Target, a cyclic nucleotide-binding domain-containing protein from Bacillota: MHIIEIIESNKGIKKILRDCPYEILKKWEFKEYSKGQLICHQDMQYEYFYIIVKGYANISLTAENGKKYSQAIYKNGDYFGELEIFDNKPYICSIEALTDIQVIRIGRENFLKWIDKDKSFSLHIMKTFRKEINFHCIYRCR

Starting design, a 66-residue minibinder: MSLLEELKANPNFKRIMSKKPSSSSKFKAIFKFGLYVIEKLDDEEDKKFVVQELFDIVEFIAELEQ

The site is mostly helical. Target residues Leu83, Phe86, Ile115, Ile125, Met126, Phe129 and Ile133 form a hydrophobic surface, with charged residues such as Asp87, Asp116, Lys119 and Glu132 around it. The binder covers it mainly with helix 3, which carries Ile30 and Phe33, and helix 4. Residue numbers above 66 always belong to the target.

All structures and binding effects here come from a model, and none is an experimental finding. Each candidate is built on the incumbent, the best design so far, and compared with it.

## Candidate 1: positions 49 and 64

Aspartate in place of Phe49 and proline in place of Leu64, both in helix 4, are predicted to be harmless. Phe49 lies against the target's Leu123 and Lys127, and Leu64 against Cys137, while neither new residue keeps a lasting contact. These outlying contacts seem dispensable, although new ones elsewhere, including Ile57 against Arg130, may compensate. The starting design remains the incumbent.

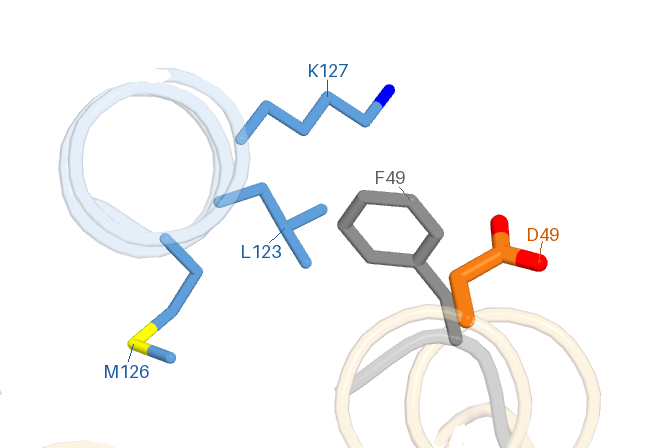
Aspartate in place of Phe49 near Leu123, Met126 and Lys127, with the old side chain gray, the new one orange and target residues blue. The close-ups each come from a single predicted structure, whose polar contacts are dashed; the discussion ignores those that don't recur across predictions.

## Candidate 2: positions 30 and 37

Methionine in place of Ile30 and leucine in place of Val37 give a predicted gain. Both lengthen a hydrophobic side chain on helix 3. Met30 keeps the contacts with the target's Leu83, Phe129 and Ile133 and adds Glu132, while Leu37 keeps Ser122 and reaches Met126. The pair probably fills the interface better, and losing two β-branched residues may also suit the helix. This candidate becomes the incumbent.

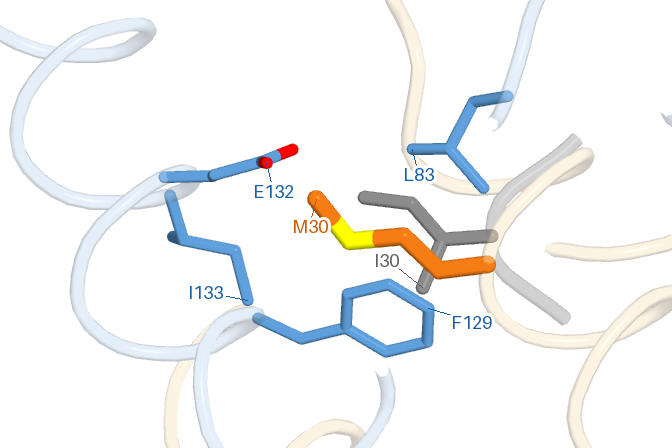
Methionine in place of Ile30, with the target's Leu83, Phe129, Glu132 and Ile133.

## Candidate 3: positions 30 and 49

With isoleucine in place of Met30 and methionine in place of Phe49, the design is less likely to bind, by the model. Met49 touches the same target residues as phenylalanine, but Ile30 falls short of Glu132, and the binder's Ile57 loses Phe129. Since position 49 tolerates aspartate in candidate 1, the return to isoleucine is the likelier cause. The incumbent stays.

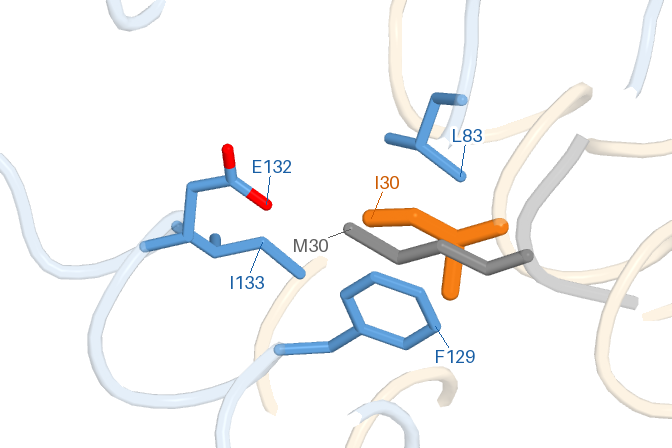
Isoleucine in place of Met30, with the target's Leu83, Phe129, Glu132 and Ile133.

## Candidate 4: positions 41 and 54

Glutamine in place of Leu41 and asparagine in place of Leu54 bring a large predicted loss. The model cannot place this binder reliably, so there are no new contacts to read. In the incumbent, Leu41 sits in a loop and only grazes the target, whereas Leu54 in helix 4 rests on Met126. A polar amide against that hydrophobic surface is the more plausible problem. Both replacements are dropped.

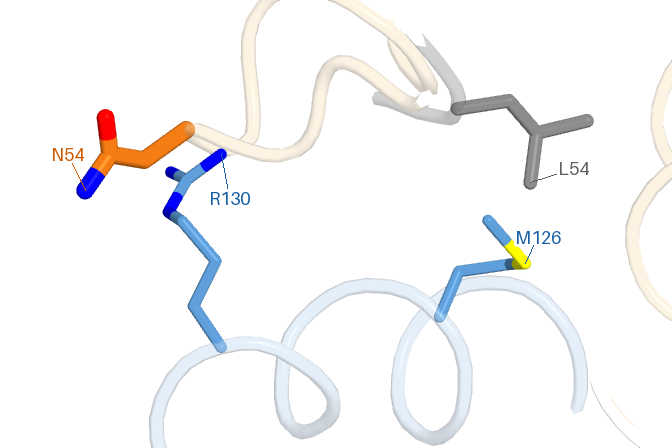
Asparagine in place of Leu54, overlaid on the incumbent's pose near the target's Met126 and Arg130.

## Candidate 5: positions 30 and 32

Tyrosine in place of Met30 and phenylalanine in place of Lys32 are predicted to be very harmful. Tyr30 gains a hydrogen bond to the target's Thr128 but loses Ile133, and Phe32 forfeits the lysine's salt bridge to Asp87. The binder shifts, separating its Phe33 from Phe129 and its Leu54 from Met126. A rigid ring may fit poorly where methionine can bend, though the lost charge pair could matter too. The incumbent is unchanged.

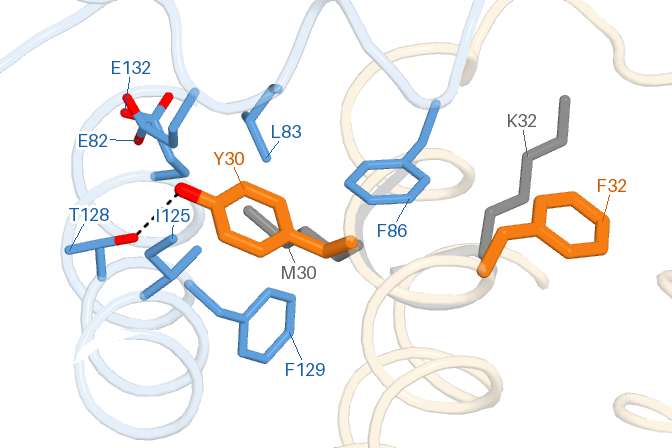
Tyrosine in place of Met30 and phenylalanine in place of Lys32, with target residues including Leu83, Thr128 and Phe129.

## Candidate 6: positions 22 and 27

Valine in place of Ser22 and alanine in place of Phe27 leave predicted binding about level. Loop position 22 hardly meets the target with either residue. On helix 3, Phe27 lies against the target's Ile133 and His136, while alanine just brushes Ile133. Losing a whole ring so cheaply suggests that it contributes little. Neither replacement is kept.

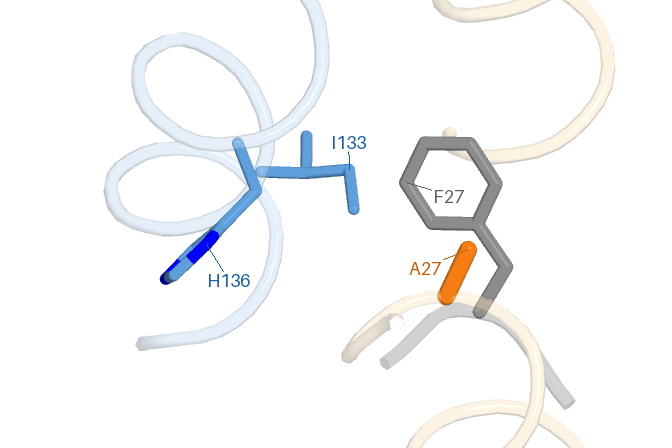
Alanine in place of Phe27, with the target's Ile133 and His136.

## Candidate 7: positions 26 and 41

Asparagine in place of Lys26 and glutamine in place of Leu41 are neutral, by the model. Asn26, on helix 3, still touches the target's Leu83 and Ile92, and trades a salt bridge to Glu84 for hydrogen bonds to Glu84 and Lys89. Gln41 skims Lys119. Its tolerance here points further toward Asn54 as the trouble in candidate 4. The incumbent holds.

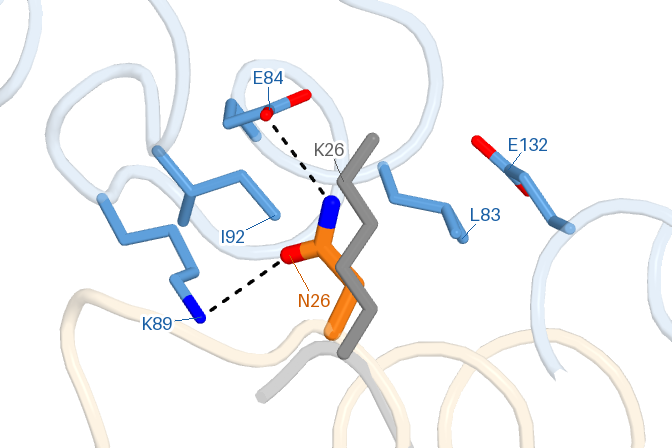
Asparagine in place of Lys26, with the target's Leu83, Glu84, Lys89, Ile92 and Glu132.

## Candidate 8: positions 30 and 33

A large predicted loss follows from phenylalanine in place of Met30 and proline in place of Phe33. Phe33 nestles among the target's Phe86, Ile115, Ile125, Met126 and Phe129, of which proline retains only Phe86. Phe30 loses Glu132 and Ile133, and the binder moves. Proline lacks a backbone NH and probably distorts helix 3 as well as vacating the pocket, but the ring at position 30 may share the blame. The candidate is discarded.

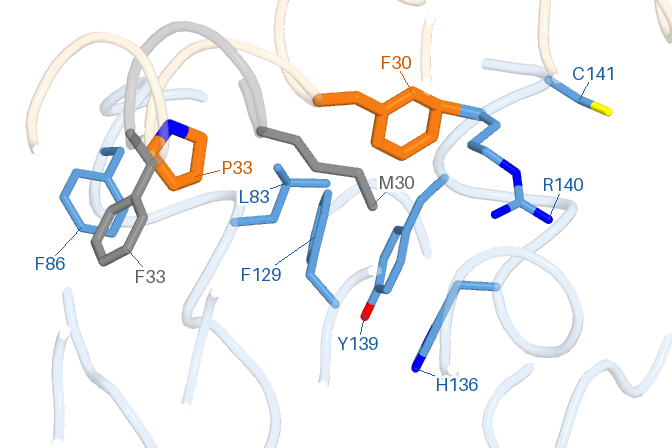
Proline in place of Phe33 and phenylalanine in place of Met30, with target residues including Leu83, Phe86 and Phe129.

## Candidate 9: positions 26 and 27

Methionine in place of Lys26 and histidine in place of Phe27 make little predicted difference. Met26 gives up the salt bridge to the target's Glu84, keeps Leu83 and Ile92, and picks up His136. His27 keeps Ile133 but lets go of His136. The lysine's charge appears unnecessary. The incumbent carries on.

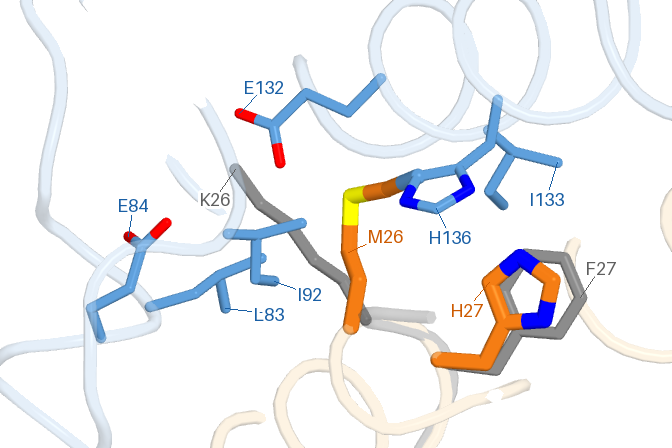
Methionine in place of Lys26 and histidine in place of Phe27, with target residues including Glu84, Ile92, Ile133 and His136.

## Candidate 10: positions 26 and 27

Glutamate in place of Lys26 and isoleucine in place of Phe27 are predicted to be harmless. Glu26 loses the salt bridge and brings a negative charge near the target's Glu132, yet still lies against Leu83 and Ile92. Ile27 makes only glancing contact with Ile133. Tolerance of a charge reversal suggests that water screens this edge of the site. Nothing is carried forward.

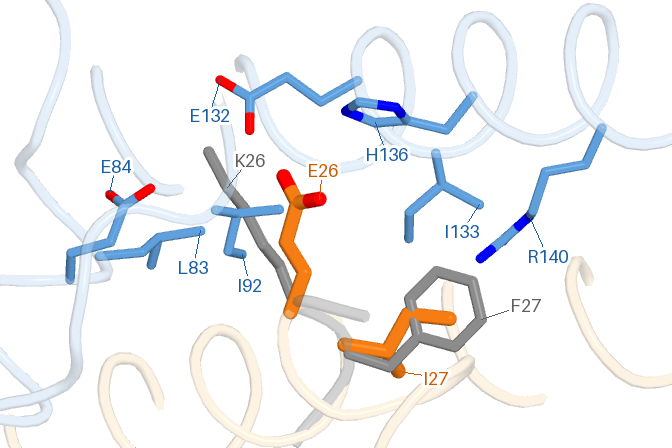
Glutamate in place of Lys26 and isoleucine in place of Phe27, with target residues including Glu84, Glu132 and Ile133.

## Candidate 11: positions 24 and 25

Isoleucine in place of Ser24 and leucine in place of Ser25 produce a predicted loss. In this loop before helix 3, position 24 loses its contact with the target's Tyr139, and position 25 remains at the fringe of Ile92. The contacts explain little. Serines often stabilize the start of a helix, which bulky hydrophobic residues might do less well. The serines stay.

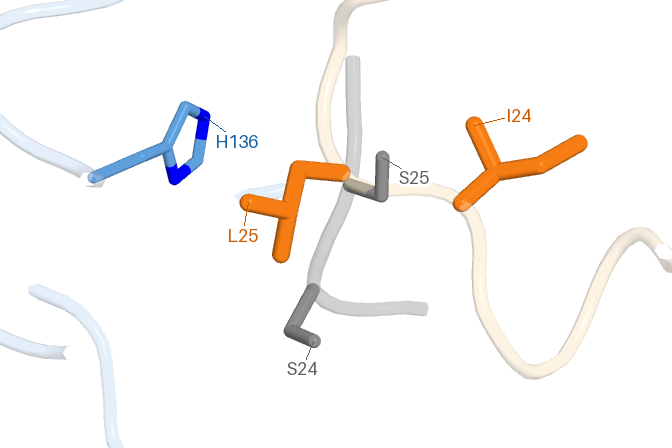
Isoleucine in place of Ser24 and leucine in place of Ser25 near the target's His136, with the old binder overlaid on the new pose.

## Candidate 12: positions 37 and 61

Valine in place of Leu37 and methionine in place of Ile61 make binding less likely, by the model. Val37 touches the target's Ser122 but no longer Met126, and Met61, in helix 4, loses the hold on Ile133. The binder's Asp46 also loses its salt bridge to Lys119. Both replacements thin the hydrophobic packing, so either could be responsible, and neither is kept.

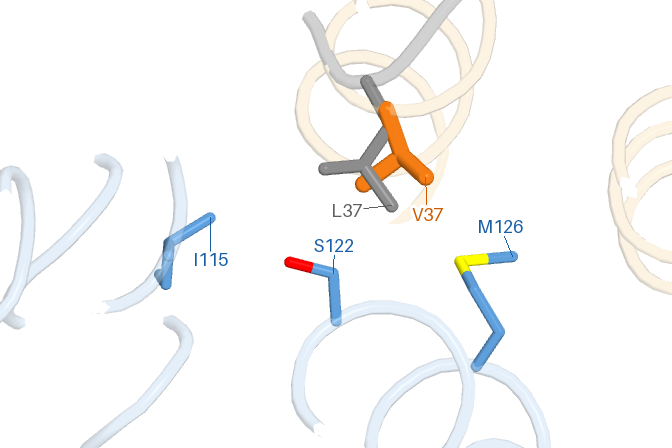
Valine in place of Leu37, with the target's Ile115, Ser122 and Met126.

## Candidate 13: positions 27 and 53

Methionine in place of Phe27 and tryptophan in place of Glu53 are predicted to be harmful. Trp53, in helix 4, lies against the target's Met126, Lys127 and Arg130 and hydrogen-bonds to the Met126 backbone, but sacrifices the salt bridge to Arg130. The binder's Tyr36 also loses packing against Asp116. Met27 keeps Ile133, and that position has been forgiving, so trading a charge pair for bulk is the likelier cost. The incumbent stands.

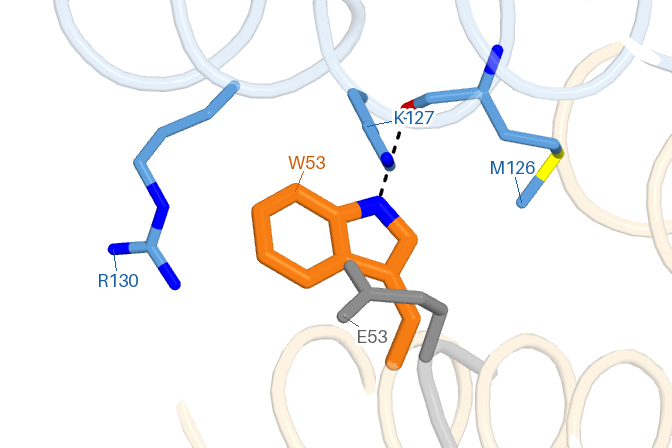
Tryptophan in place of Glu53, with the target's Met126, Lys127 and Arg130.

## Candidate 14: positions 22 and 60

Glutamate in place of Ser22 and methionine in place of Phe60 are predicted to be helpful. Glu22 makes no stable contact with the target. In helix 4, Met60 keeps the target's Ile133 and exchanges Asn134 for Arg130. A flexible chain may settle along the arginine better than a ring does, though an indirect effect of Glu22 remains possible. This is the new incumbent.

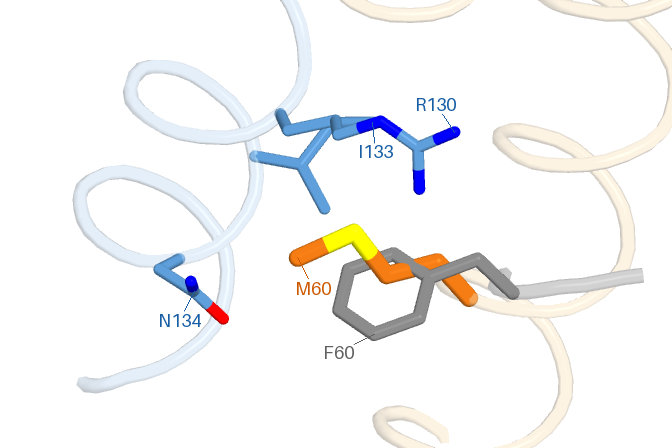
Methionine in place of Phe60, with the target's Arg130, Ile133 and Asn134.

## Candidate 15: positions 29 and 60

With arginine in place of Ala29 and tryptophan in place of Met60, the design is much less likely to bind, by the model. Arg29, on helix 3, keeps the target's Leu83 and Asp87, adds Lys89 and Ile92, and hydrogen-bonds to the Pro90 backbone. Trp60 adds Asn134. These extra contacts do not explain the result. The larger side chains may hinder seating, since the binder's Tyr36 loses packing against Asp116. Both are dropped.

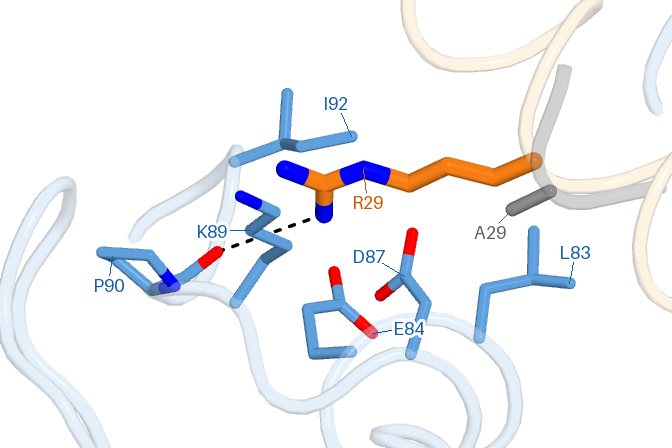
Arginine in place of Ala29, with target residues including Asp87, Lys89, Pro90 and Ile92.

## Candidate 16: positions 26 and 31

Methionine in place of Lys26 and valine in place of Phe31 yield a predicted gain. Met26 keeps the target's Ile92 and His136 while losing Leu83 and the salt bridges to Glu84 and Glu132. Position 31, also on helix 3, has no lasting target contact before or after, so the contacts do not account for the gain. Met26 brings no benefit alongside His27 in candidate 9, which hints that Val31 may act through the binder's own packing. Both replacements are kept.

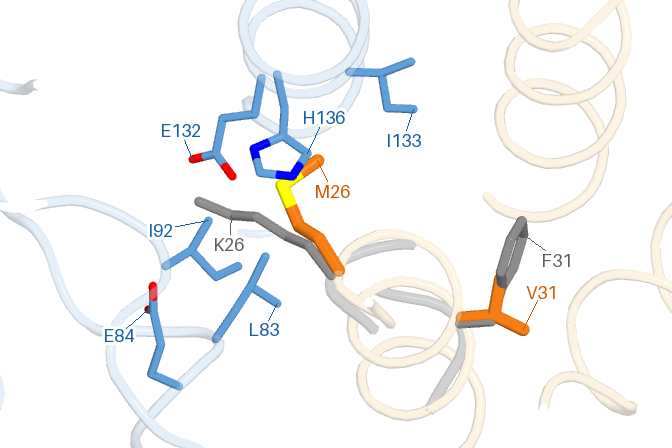
Methionine in place of Lys26 and valine in place of Phe31, with target residues including Glu84, Ile92, Glu132 and His136.

## What the target wants

Candidate 16 is the best design overall, with a confidently modelled interface and a large predicted gain over the start. It carries Glu22, Met26, Met30, Val31, Leu37 and Met60: MSLLEELKANPNFKRIMSKKPESSSMFKAMVKFGLYLIEKLDDEEDKKFVVQELFDIVEMIAELEQ

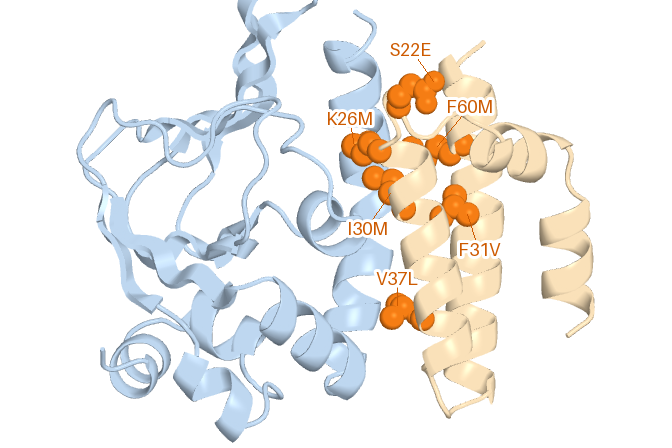
The final complex, target pale blue and binder pale orange, with side chains that differ from the start as orange spheres.

The predictions favor a hydrophobic core centered on the target's Met126, Phe129 and Ile133. On helix 3, that means phenylalanine at 33, flexible methionine at 30 and leucine at 37 to reach Met126. On helix 4, it means leucine at 54, isoleucine at 57 and 61, and methionine at 60. Around this core, the favored design pairs the binder's Lys32 with Asp87, Asp46 with Lys119, and Glu53 and Asp56 with Arg130, while Tyr36 hydrogen-bonds to Asp116. Positions 26, 27, 41 and 49 appear tolerant of varied chemistry.

Because replacements come in pairs, these individual preferences are inferences. The predictions argue against rings at 30, proline at 33, a polar residue at 54, hydrophobic residues in place of the serines at 24 and 25, and large side chains at 29, 53 and 60, even where they add contacts.